Side-chain replacements in an antibody against ubiquitin-related modifier 1

The starting design is an antibody Fv modelled against fungal ubiquitin-related modifier 1, with loops from both chains gathered around the target's C-terminal tail. All structures and binding outcomes here are computed, and none has been measured.

Starting design: VH: QVQLQQSGPRLVRPSQTLSLTCAISGDSISNRLAIWSWIRQSPSRGLEWLGRTLKGSSWVNDYAVSVKSRITVNPDTSRNQFTLQLNSVTPEDTALYYCARTELILSERELIKSYWGQGTLVTVSS VL: QSALTQPASVSGSPGQSITISCTGTSSDIGLFDYVSWYQQHPDKAPKVLLYEVSKRASGVSSRFSGSKSGNTASLTISGLQAEDQADYHCSSQDLDYDKVFGGGTKLTVL

Target: MTDSIPIAVEFTGGLELLFSNQRKHQVALPASNPEGTPSTVGYLVKWLCENLIKDPRKEMFVLDDSVRPGILVLINDADWELEGEEKYELQANDEIVFVSTLHGG

Here is the predicted structure of the unmutated complex.
Amino acid sequence: MTDSIPIAVEFTGGLELLFSNQRKHQVALPASNPEGTPSTVGYLVKWLCENLIKDPRKEMFVLDDSVRPGILVLINDADWELEGEEKYELQANDEIVFVSTLHGG
Amino acid sequence: QVQLQQSGPRLVRPSQTLSLTCAISGDSISNRLAIWSWIRQSPSRGLEWLGRTLKGSSWVNDYAVSVKSRITVNPDTSRNQFTLQLNSVTPEDTALYYCARTELILSERELIKSYWGQGTLVTVSS
Amino acid sequence: QSALTQPASVSGSPGQSITISCTGTSSDIGLFDYVSWYQQHPDKAPKVLLYEVSKRASGVSSRFSGSKSGNTASLTISGLQAEDQADYHCSSQDLDYDKVFGGGTKLTVL
Repeated sequence: MTDSIPIAVEFTGGLELLFSNQRKHQVALPASNPEGTPSTVGYLVKWLCENLIKDPRKEMFVLDDSVRPGILVLINDADWELEGEEKYELQANDEIVFVSTLHGG
Repeated sequence: QVQLQQSGPRLVRPSQTLSLTCAISGDSISNRLAIWSWIRQSPSRGLEWLGRTLKGSSWVNDYAVSVKSRITVNPDTSRNQFTLQLNSVTPEDTALYYCARTELILSERELIKSYWGQGTLVTVSS
Repeated sequence: QSALTQPASVSGSPGQSITISCTGTSSDIGLFDYVSWYQQHPDKAPKVLLYEVSKRASGVSSRFSGSKSGNTASLTISGLQAEDQADYHCSSQDLDYDKVFGGGTKLTVL
């Protein structure tokens, strides 16, 4: 039993299909990864693939253990490129949005 | 305000390559919230999405299955434009070609807006 | 990728409500909530009206509304006006990034 932090996760642009067609999820994420370091967005992505995803098509979300290039990741409304990407250390009540490029056209 | 200006030839012979350019003003082609697409319209087939380009962590291209073997969409960051190349055209490729910009949906925060070029009627005929 | 089926034409009188249907399959309309509607006046590019089934694009009148039931999406125009006379197109998109359009519906305002 480890401490957990509440994280709001949203999937949109088609990704929600991989997660039971549900856009918004309240996640109780372990505060530390199995190696004992603080949980990051990178760990959250791995955790989502291991614990929340319900569809075998994981390649629509991750490629080579990273979020696919065409998926936009927002951390509290900021592009994760501004926040350190996978290495961003999560805080309680952070809002993480994954946006697929399926919408548009 | 965003504007898309199309250019390119209006007559192309069968078996040649159709090439069109869409110049962007009021936005950057590298805008990570934008999708840059080509769509065509003909009386017999209506609207057809052809393909798109967008800047993610790298450039991403997606093409319609019907044209995937013949199409290339290229971003040009130095000129702030993107191009369509469609190889080996036939008279069935005769259509009104549009470029378009569409926004990615960011949760529930913004109303979507879409911008289209003026259209280029391309006739494929010998 | 299945074609989306729309009626070829519909008509209505000013002030009435009309509905345009867009029927696909479970893999494009039924399962997927990325249905869009476009308005196209003669000699002009299409303009997005609705996205995600029922959300209105920027600047679009609340007279335009959308819904989905099973494999059919619907566009409803209330308080019909002369300027609503146009072609209307639906579209859908799936996880394979393939976008498909309906055949279009010509709306005549009598």

H: and L: mark the binder's heavy and light chains, and unprefixed residues belong to the target. Numbering runs sequentially along each chain.

At the tail, H:Arg52 hydrogen-bonds to Thr101 and L:Lys99 to the Gly105 backbone. H:Arg32 forms salt bridges with Asp79 and Glu81, H:Arg109 pairs with Asp77, and H:Leu104 rests on Leu72. L:Tyr34 hydrogen-bonds to Gly13, Gly14 and Glu16.

Problem: Following L: aspartate 98 to glycine, how does the binder compare with the start?

Solution: It is predicted to bind better and becomes the running best. The CDR-L3 aspartate has no lasting contact, and glycine only grazes His103. The pose shifts, parting L:Tyr34 from His103 and L:Tyr97 from Leu102. These contacts do not explain the gain, though glycine's flexibility may help the loop settle.

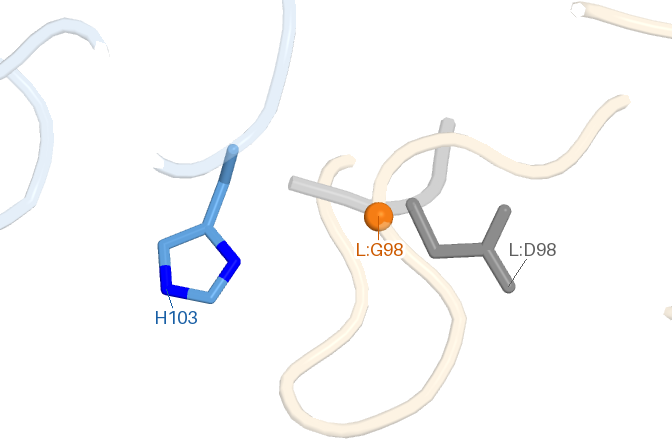
L: aspartate 98 to glycine is shown near His103, with the old side chain gray, the new orange and target residues blue. Here and below, any dashes link polar atoms that lie close in one sampled model; a bond that most other predictions lack is treated as absent in the text.

Problem: Does L: lysine 99 to arginine strengthen binding?

Solution: No, predicted binding stays about the same, so lysine remains. Arginine keeps the charge in CDR-L3 but only brushes Gly104 and Gly105, suggesting that lysine's hydrogen bond to Gly105 is dispensable.

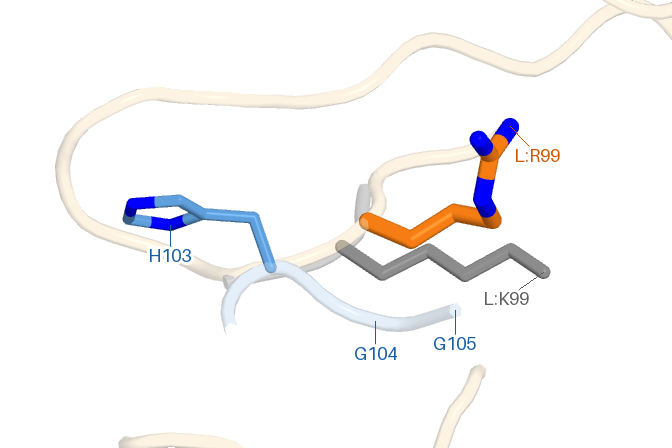
L: lysine 99 to arginine appears beside His103, Gly104 and Gly105.

Problem: Would L: leucine 31 to phenylalanine improve, impair or maintain binding?

Solution: It is expected to impair binding and is dropped. Either CDR-L1 side chain lies against Leu17, but L:Tyr34 trades its Thr12 hydrogen bond and Glu16 packing for His103. The larger ring may unsettle its neighbours.

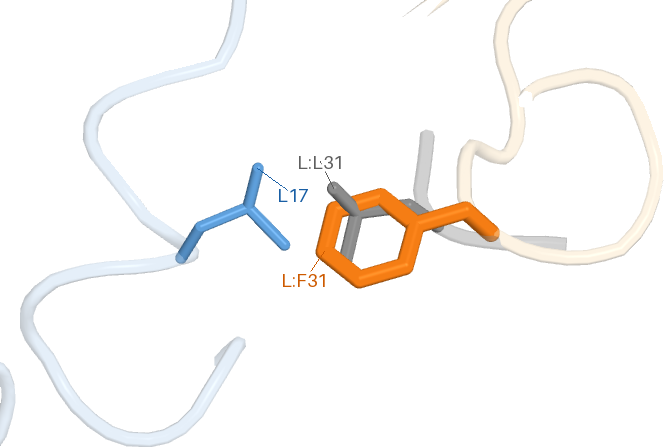
L: leucine 31 to phenylalanine appears beside Leu17.

Problem: Does the candidate with L: glycine 98 to histidine retain less affinity than the running best?

Solution: Yes, its computed affinity is lower, so glycine stays. Histidine finds no stable partner, while H:Leu104 leaves Leu72 and L:Tyr34 loses Thr12. As with aspartate, a side chain here may constrain CDR-L3.

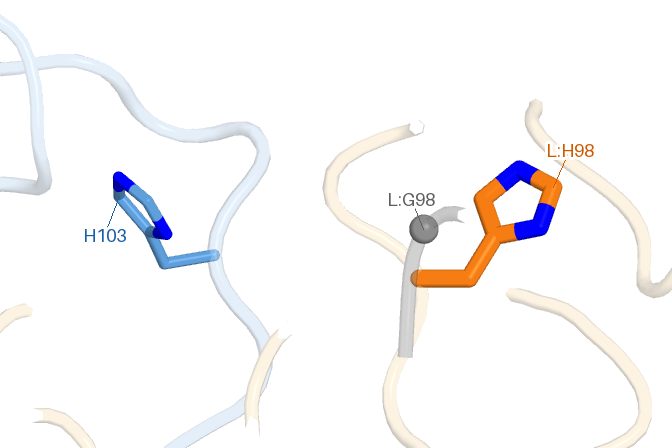
L: glycine 98 to histidine appears near His103.

Problem: Is H: serine 58 to leucine worth making?

Solution: Not for binding; no change is expected, and serine stays. Both residues merely skim Pro69 from CDR-H2, so the added hydrophobic surface probably goes unburied.

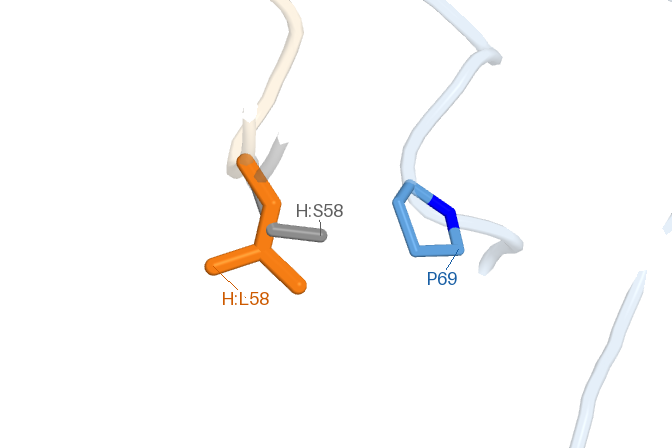
H: serine 58 to leucine appears near Pro69.

Problem: Following H: threonine 102 to lysine, how does the candidate compare with the running best?

Solution: It is predicted to bind comparably and is set aside. Threonine in CDR-H3 hardly reaches Gly105, whereas lysine lies against it and hydrogen-bonds to His103. However, H:Leu104 loses Leu72 and Thr101, which may cancel the benefit.

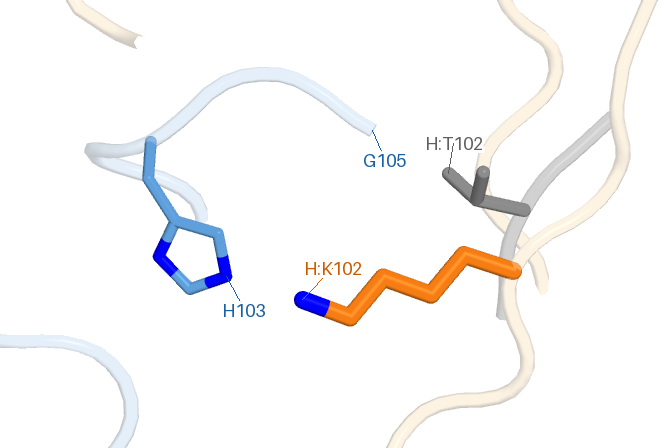
H: threonine 102 to lysine appears with His103 and Gly105.

Problem: Does H: lysine 113 to leucine strengthen binding?

Solution: Yes, predicted binding is far stronger, making this the running best. Lysine has no regular partner and leucine only grazes Gly105, so the effect seems indirect. Elsewhere in CDR-H3, H:Leu104 gains Leu74 and H:Arg109 gains salt bridges with Glu10 and Asp77. Leucine may seat the loop better against the target's sheet, outweighing lost contacts with Thr12, Pro69 and Thr101.

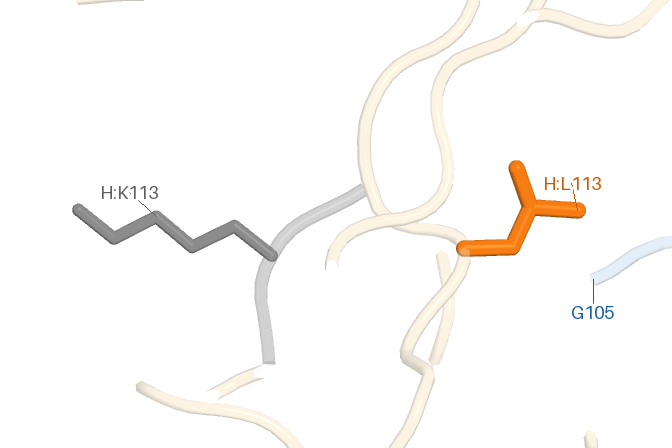
H: lysine 113 to leucine appears near Gly105, with the old binder overlaid on the new pose.

Problem: Would H: arginine 32 to threonine improve, impair or maintain binding?

Solution: It is expected to impair binding severely, so arginine stays. From CDR-H1, arginine pairs with acidic Asp79 and Glu81, for which threonine lacks the charge and reach. The candidate cannot be placed reliably on the target, leaving its contacts unknown.

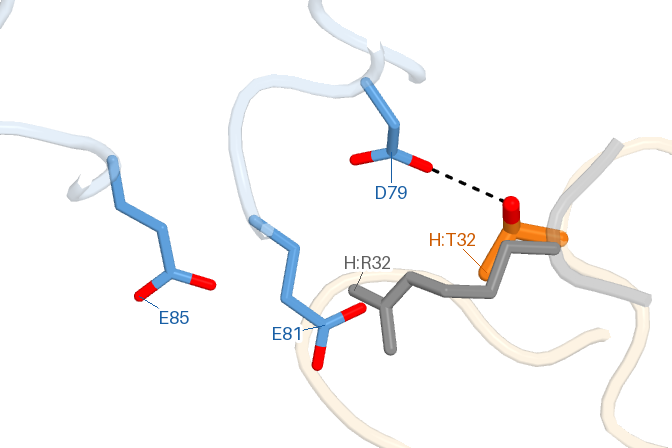
H: arginine 32 to threonine appears with Asp79, Glu81 and Glu85.

Problem: Does the candidate with H: arginine 109 to phenylalanine retain less affinity than the running best?

Solution: Yes, far less by prediction, and it is dropped. This CDR-H3 arginine forms salt bridges with Glu10, Asp77 and Glu95 while leaning on Val97. Phenylalanine settles against Thr12, Leu74, Val97 and Val99, but that packing apparently cannot replace the charge pairing.

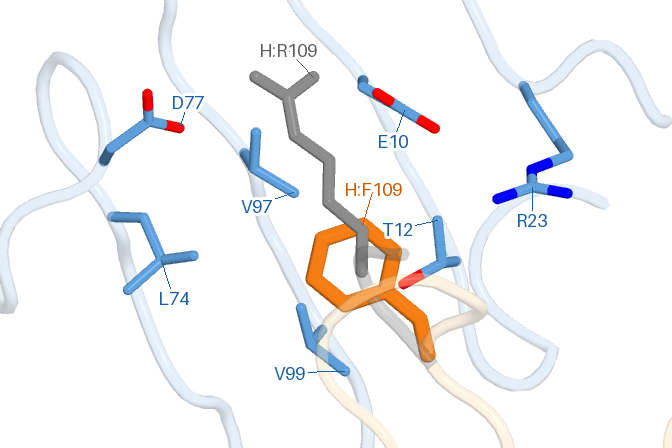
H: arginine 109 to phenylalanine appears among Glu10, Thr12, Leu74, Asp77, Val97 and Val99.

Problem: Is H: leucine 106 to glycine worth making?

Solution: Probably not; binding is predicted to fall, so leucine remains. It covers Leu74 from CDR-H3, whereas glycine holds no contact. The pose shifts, H:Leu104 also loses Leu74, and salt bridges to Glu95 and Arg23 break. This leucine may brace the whole loop.

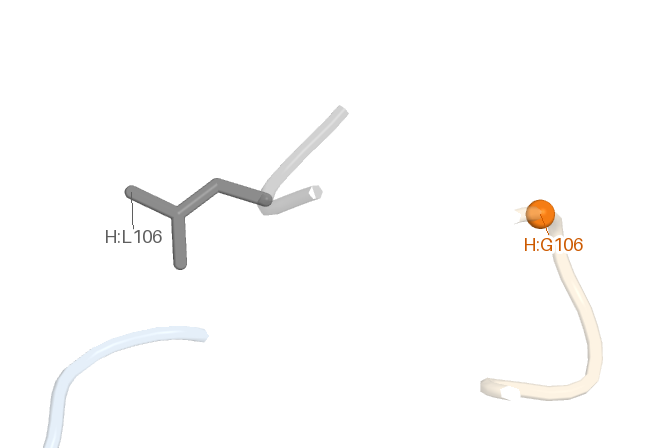
H: leucine 106 to glycine is shown with the old binder overlaid on the new pose and no target residue in range.

Problem: Following H: glycine 56 to glutamine, how does the candidate compare with the running best?

Solution: It is predicted to bind better and takes over as the running best. Where glycine offers no stable contact, glutamine reaches from CDR-H2 to rest on Gly70 and hydrogen-bond to the backbone of Gly70 and Ile71. Its amide suits exposed peptide groups, probably outweighing the loss of contact between H:Leu54 and Thr101.

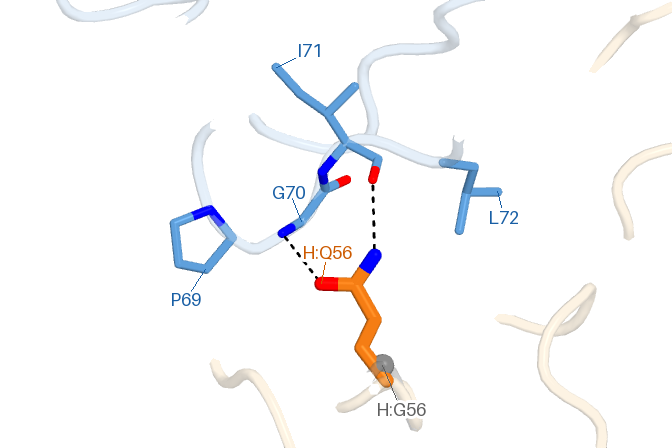
H: glycine 56 to glutamine appears beside Pro69, Gly70, Ile71 and Leu72.

Problem: Does H: valine 60 to isoleucine strengthen binding?

Solution: No, modelled binding stays about the same, and valine is kept. Both branched CDR-H2 side chains sit against Pro69, and the extra carbon finds no new partner.

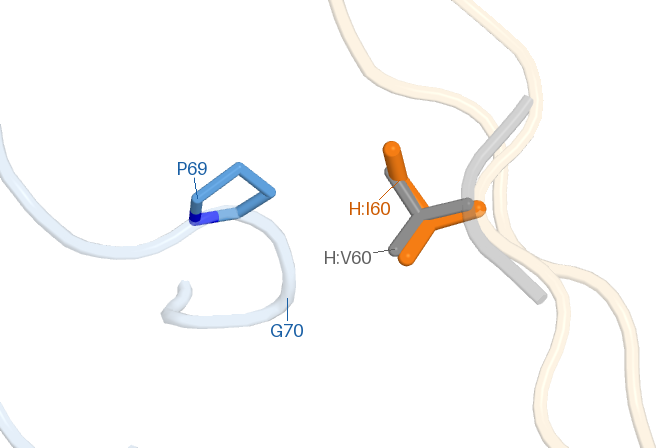
H: valine 60 to isoleucine appears beside Pro69 and Gly70.

Problem: Would L: glutamine 93 to glutamate improve, impair or maintain binding?

Solution: It is expected to maintain binding, so glutamine stays. Both similarly shaped residues meet His103 from CDR-L3, suggesting that this contact tolerates the added charge.

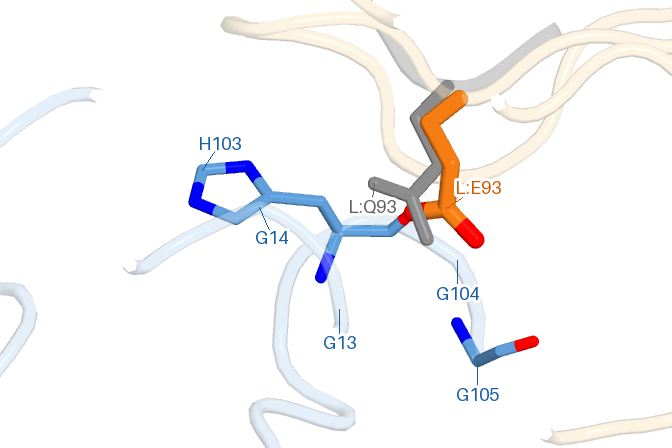
L: glutamine 93 to glutamate appears among Gly13, Gly14, His103, Gly104 and Gly105.

Problem: Does the candidate with H: threonine 102 to tyrosine retain less affinity than the running best?

Solution: No, computed affinity is about the same, and threonine stays. Tyrosine turns a glancing contact with Gly105 into packing and hydrogen-bonds to the Gly104 backbone. Meanwhile H:Leu104 loses Leu72 and Val99, and H:Leu106 loses Leu74. As with lysine, tail contacts seem to come at the sheet's expense.

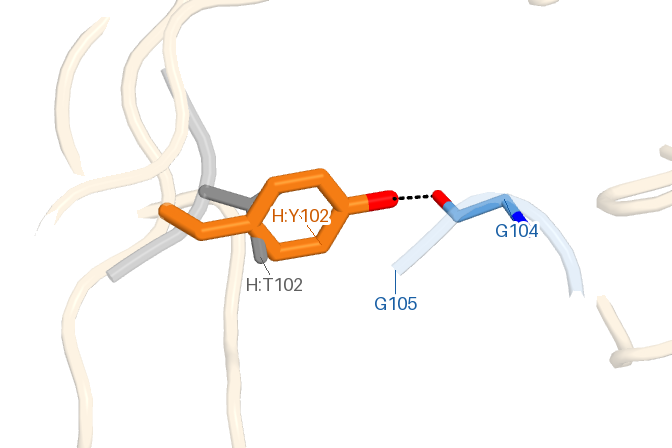
H: threonine 102 to tyrosine appears with Gly104 and Gly105.

Problem: Is L: leucine 95 to glutamine worth making?

Solution: Not for binding; no change is expected, so leucine remains. It lightly brushes Arg57, Met60 and His103, while glutamine brushes only Arg57. This CDR-L3 position appears peripheral.

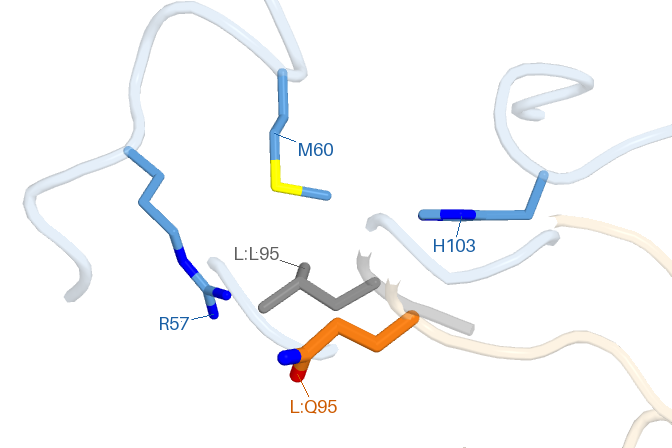
L: leucine 95 to glutamine appears near Arg57, Met60 and His103.

Problem: Following L: phenylalanine 32 to asparagine, how does the candidate compare with the running best?

Solution: It is predicted to bind comparably and is not carried forward. Asparagine gives up the CDR-L1 ring's packing against Gly14 and Leu17. A new salt bridge from L:Asp96 to Arg57 and a hydrogen bond from the L:Leu31 backbone to Asn21 may compensate.

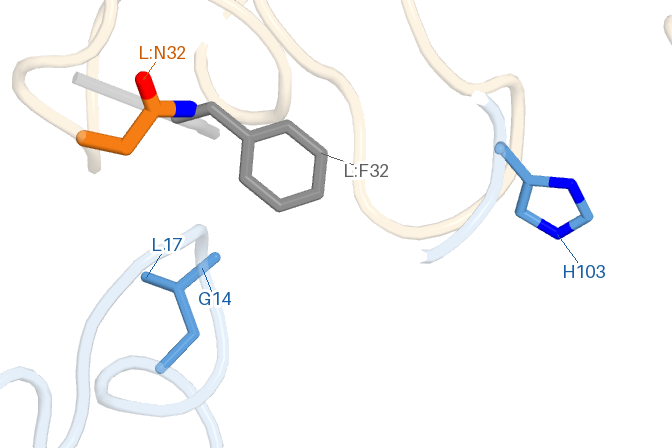
L: phenylalanine 32 to asparagine appears with Gly14, Leu17 and His103.

Problem: Does L: aspartate 94 to glutamate strengthen binding?

Solution: No, predicted binding weakens, so aspartate stays. Its backbone hydrogen-bonds to His103, whereas glutamate keeps no consistent contact, and H:Leu104 also loses Leu72. With charge unchanged, the extra length may disturb the shape of CDR-L3.

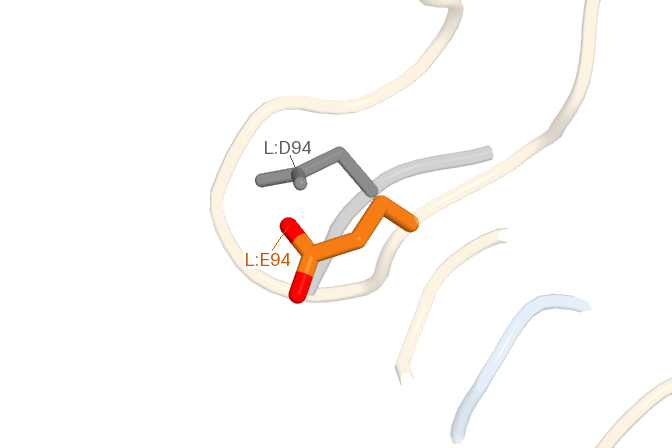
L: aspartate 94 to glutamate is shown with the old binder overlaid on the new pose and no target residue in range.

The best candidate overall carries the replacements L: aspartate 98 to glycine, H: lysine 113 to leucine and H: glycine 56 to glutamine. It is predicted to bind far better than the start, through a confidently modelled interface.

Final design: VH: QVQLQQSGPRLVRPSQTLSLTCAISGDSISNRLAIWSWIRQSPSRGLEWLGRTLKQSSWVNDYAVSVKSRITVNPDTSRNQFTLQLNSVTPEDTALYYCARTELILSERELILSYWGQGTLVTVSS VL: QSALTQPASVSGSPGQSITISCTGTSSDIGLFDYVSWYQQHPDKAPKVLLYEVSKRASGVSSRFSGSKSGNTASLTISGLQAEDQADYHCSSQDLDYGKVFGGGTKLTVL

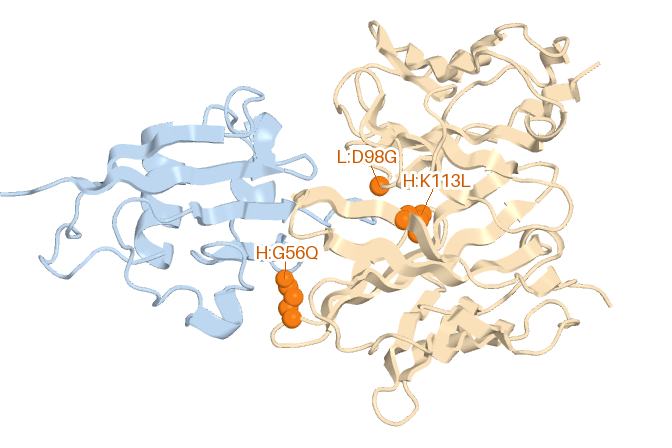
The final complex shows the target in pale blue, the binder in pale orange and side chains that differ from the start as orange spheres.

Against this target, the predictions favor arginine at H:32 and H:109, facing the acidic patches at Asp79 and Glu81 and at Glu10, Asp77 and Glu95. They also favor hydrophobic cover over Leu72, Leu74 and Val99, supplied by H:Leu104, H:Leu106 and H:Leu111, and a glutamine at H:56 that reaches the target's backbone. Leucine at H:113 and glycine at L:98 are preferred despite little contact, perhaps because they shape their loops.

The predictions argue against removing either arginine, cutting H:Leu106 down to glycine, or enlarging L:Leu31, L:Asp94 or L:Gly98 as tried here. Extra tail contacts from H:102 bring no expected gain when packing on the sheet is lost alongside them.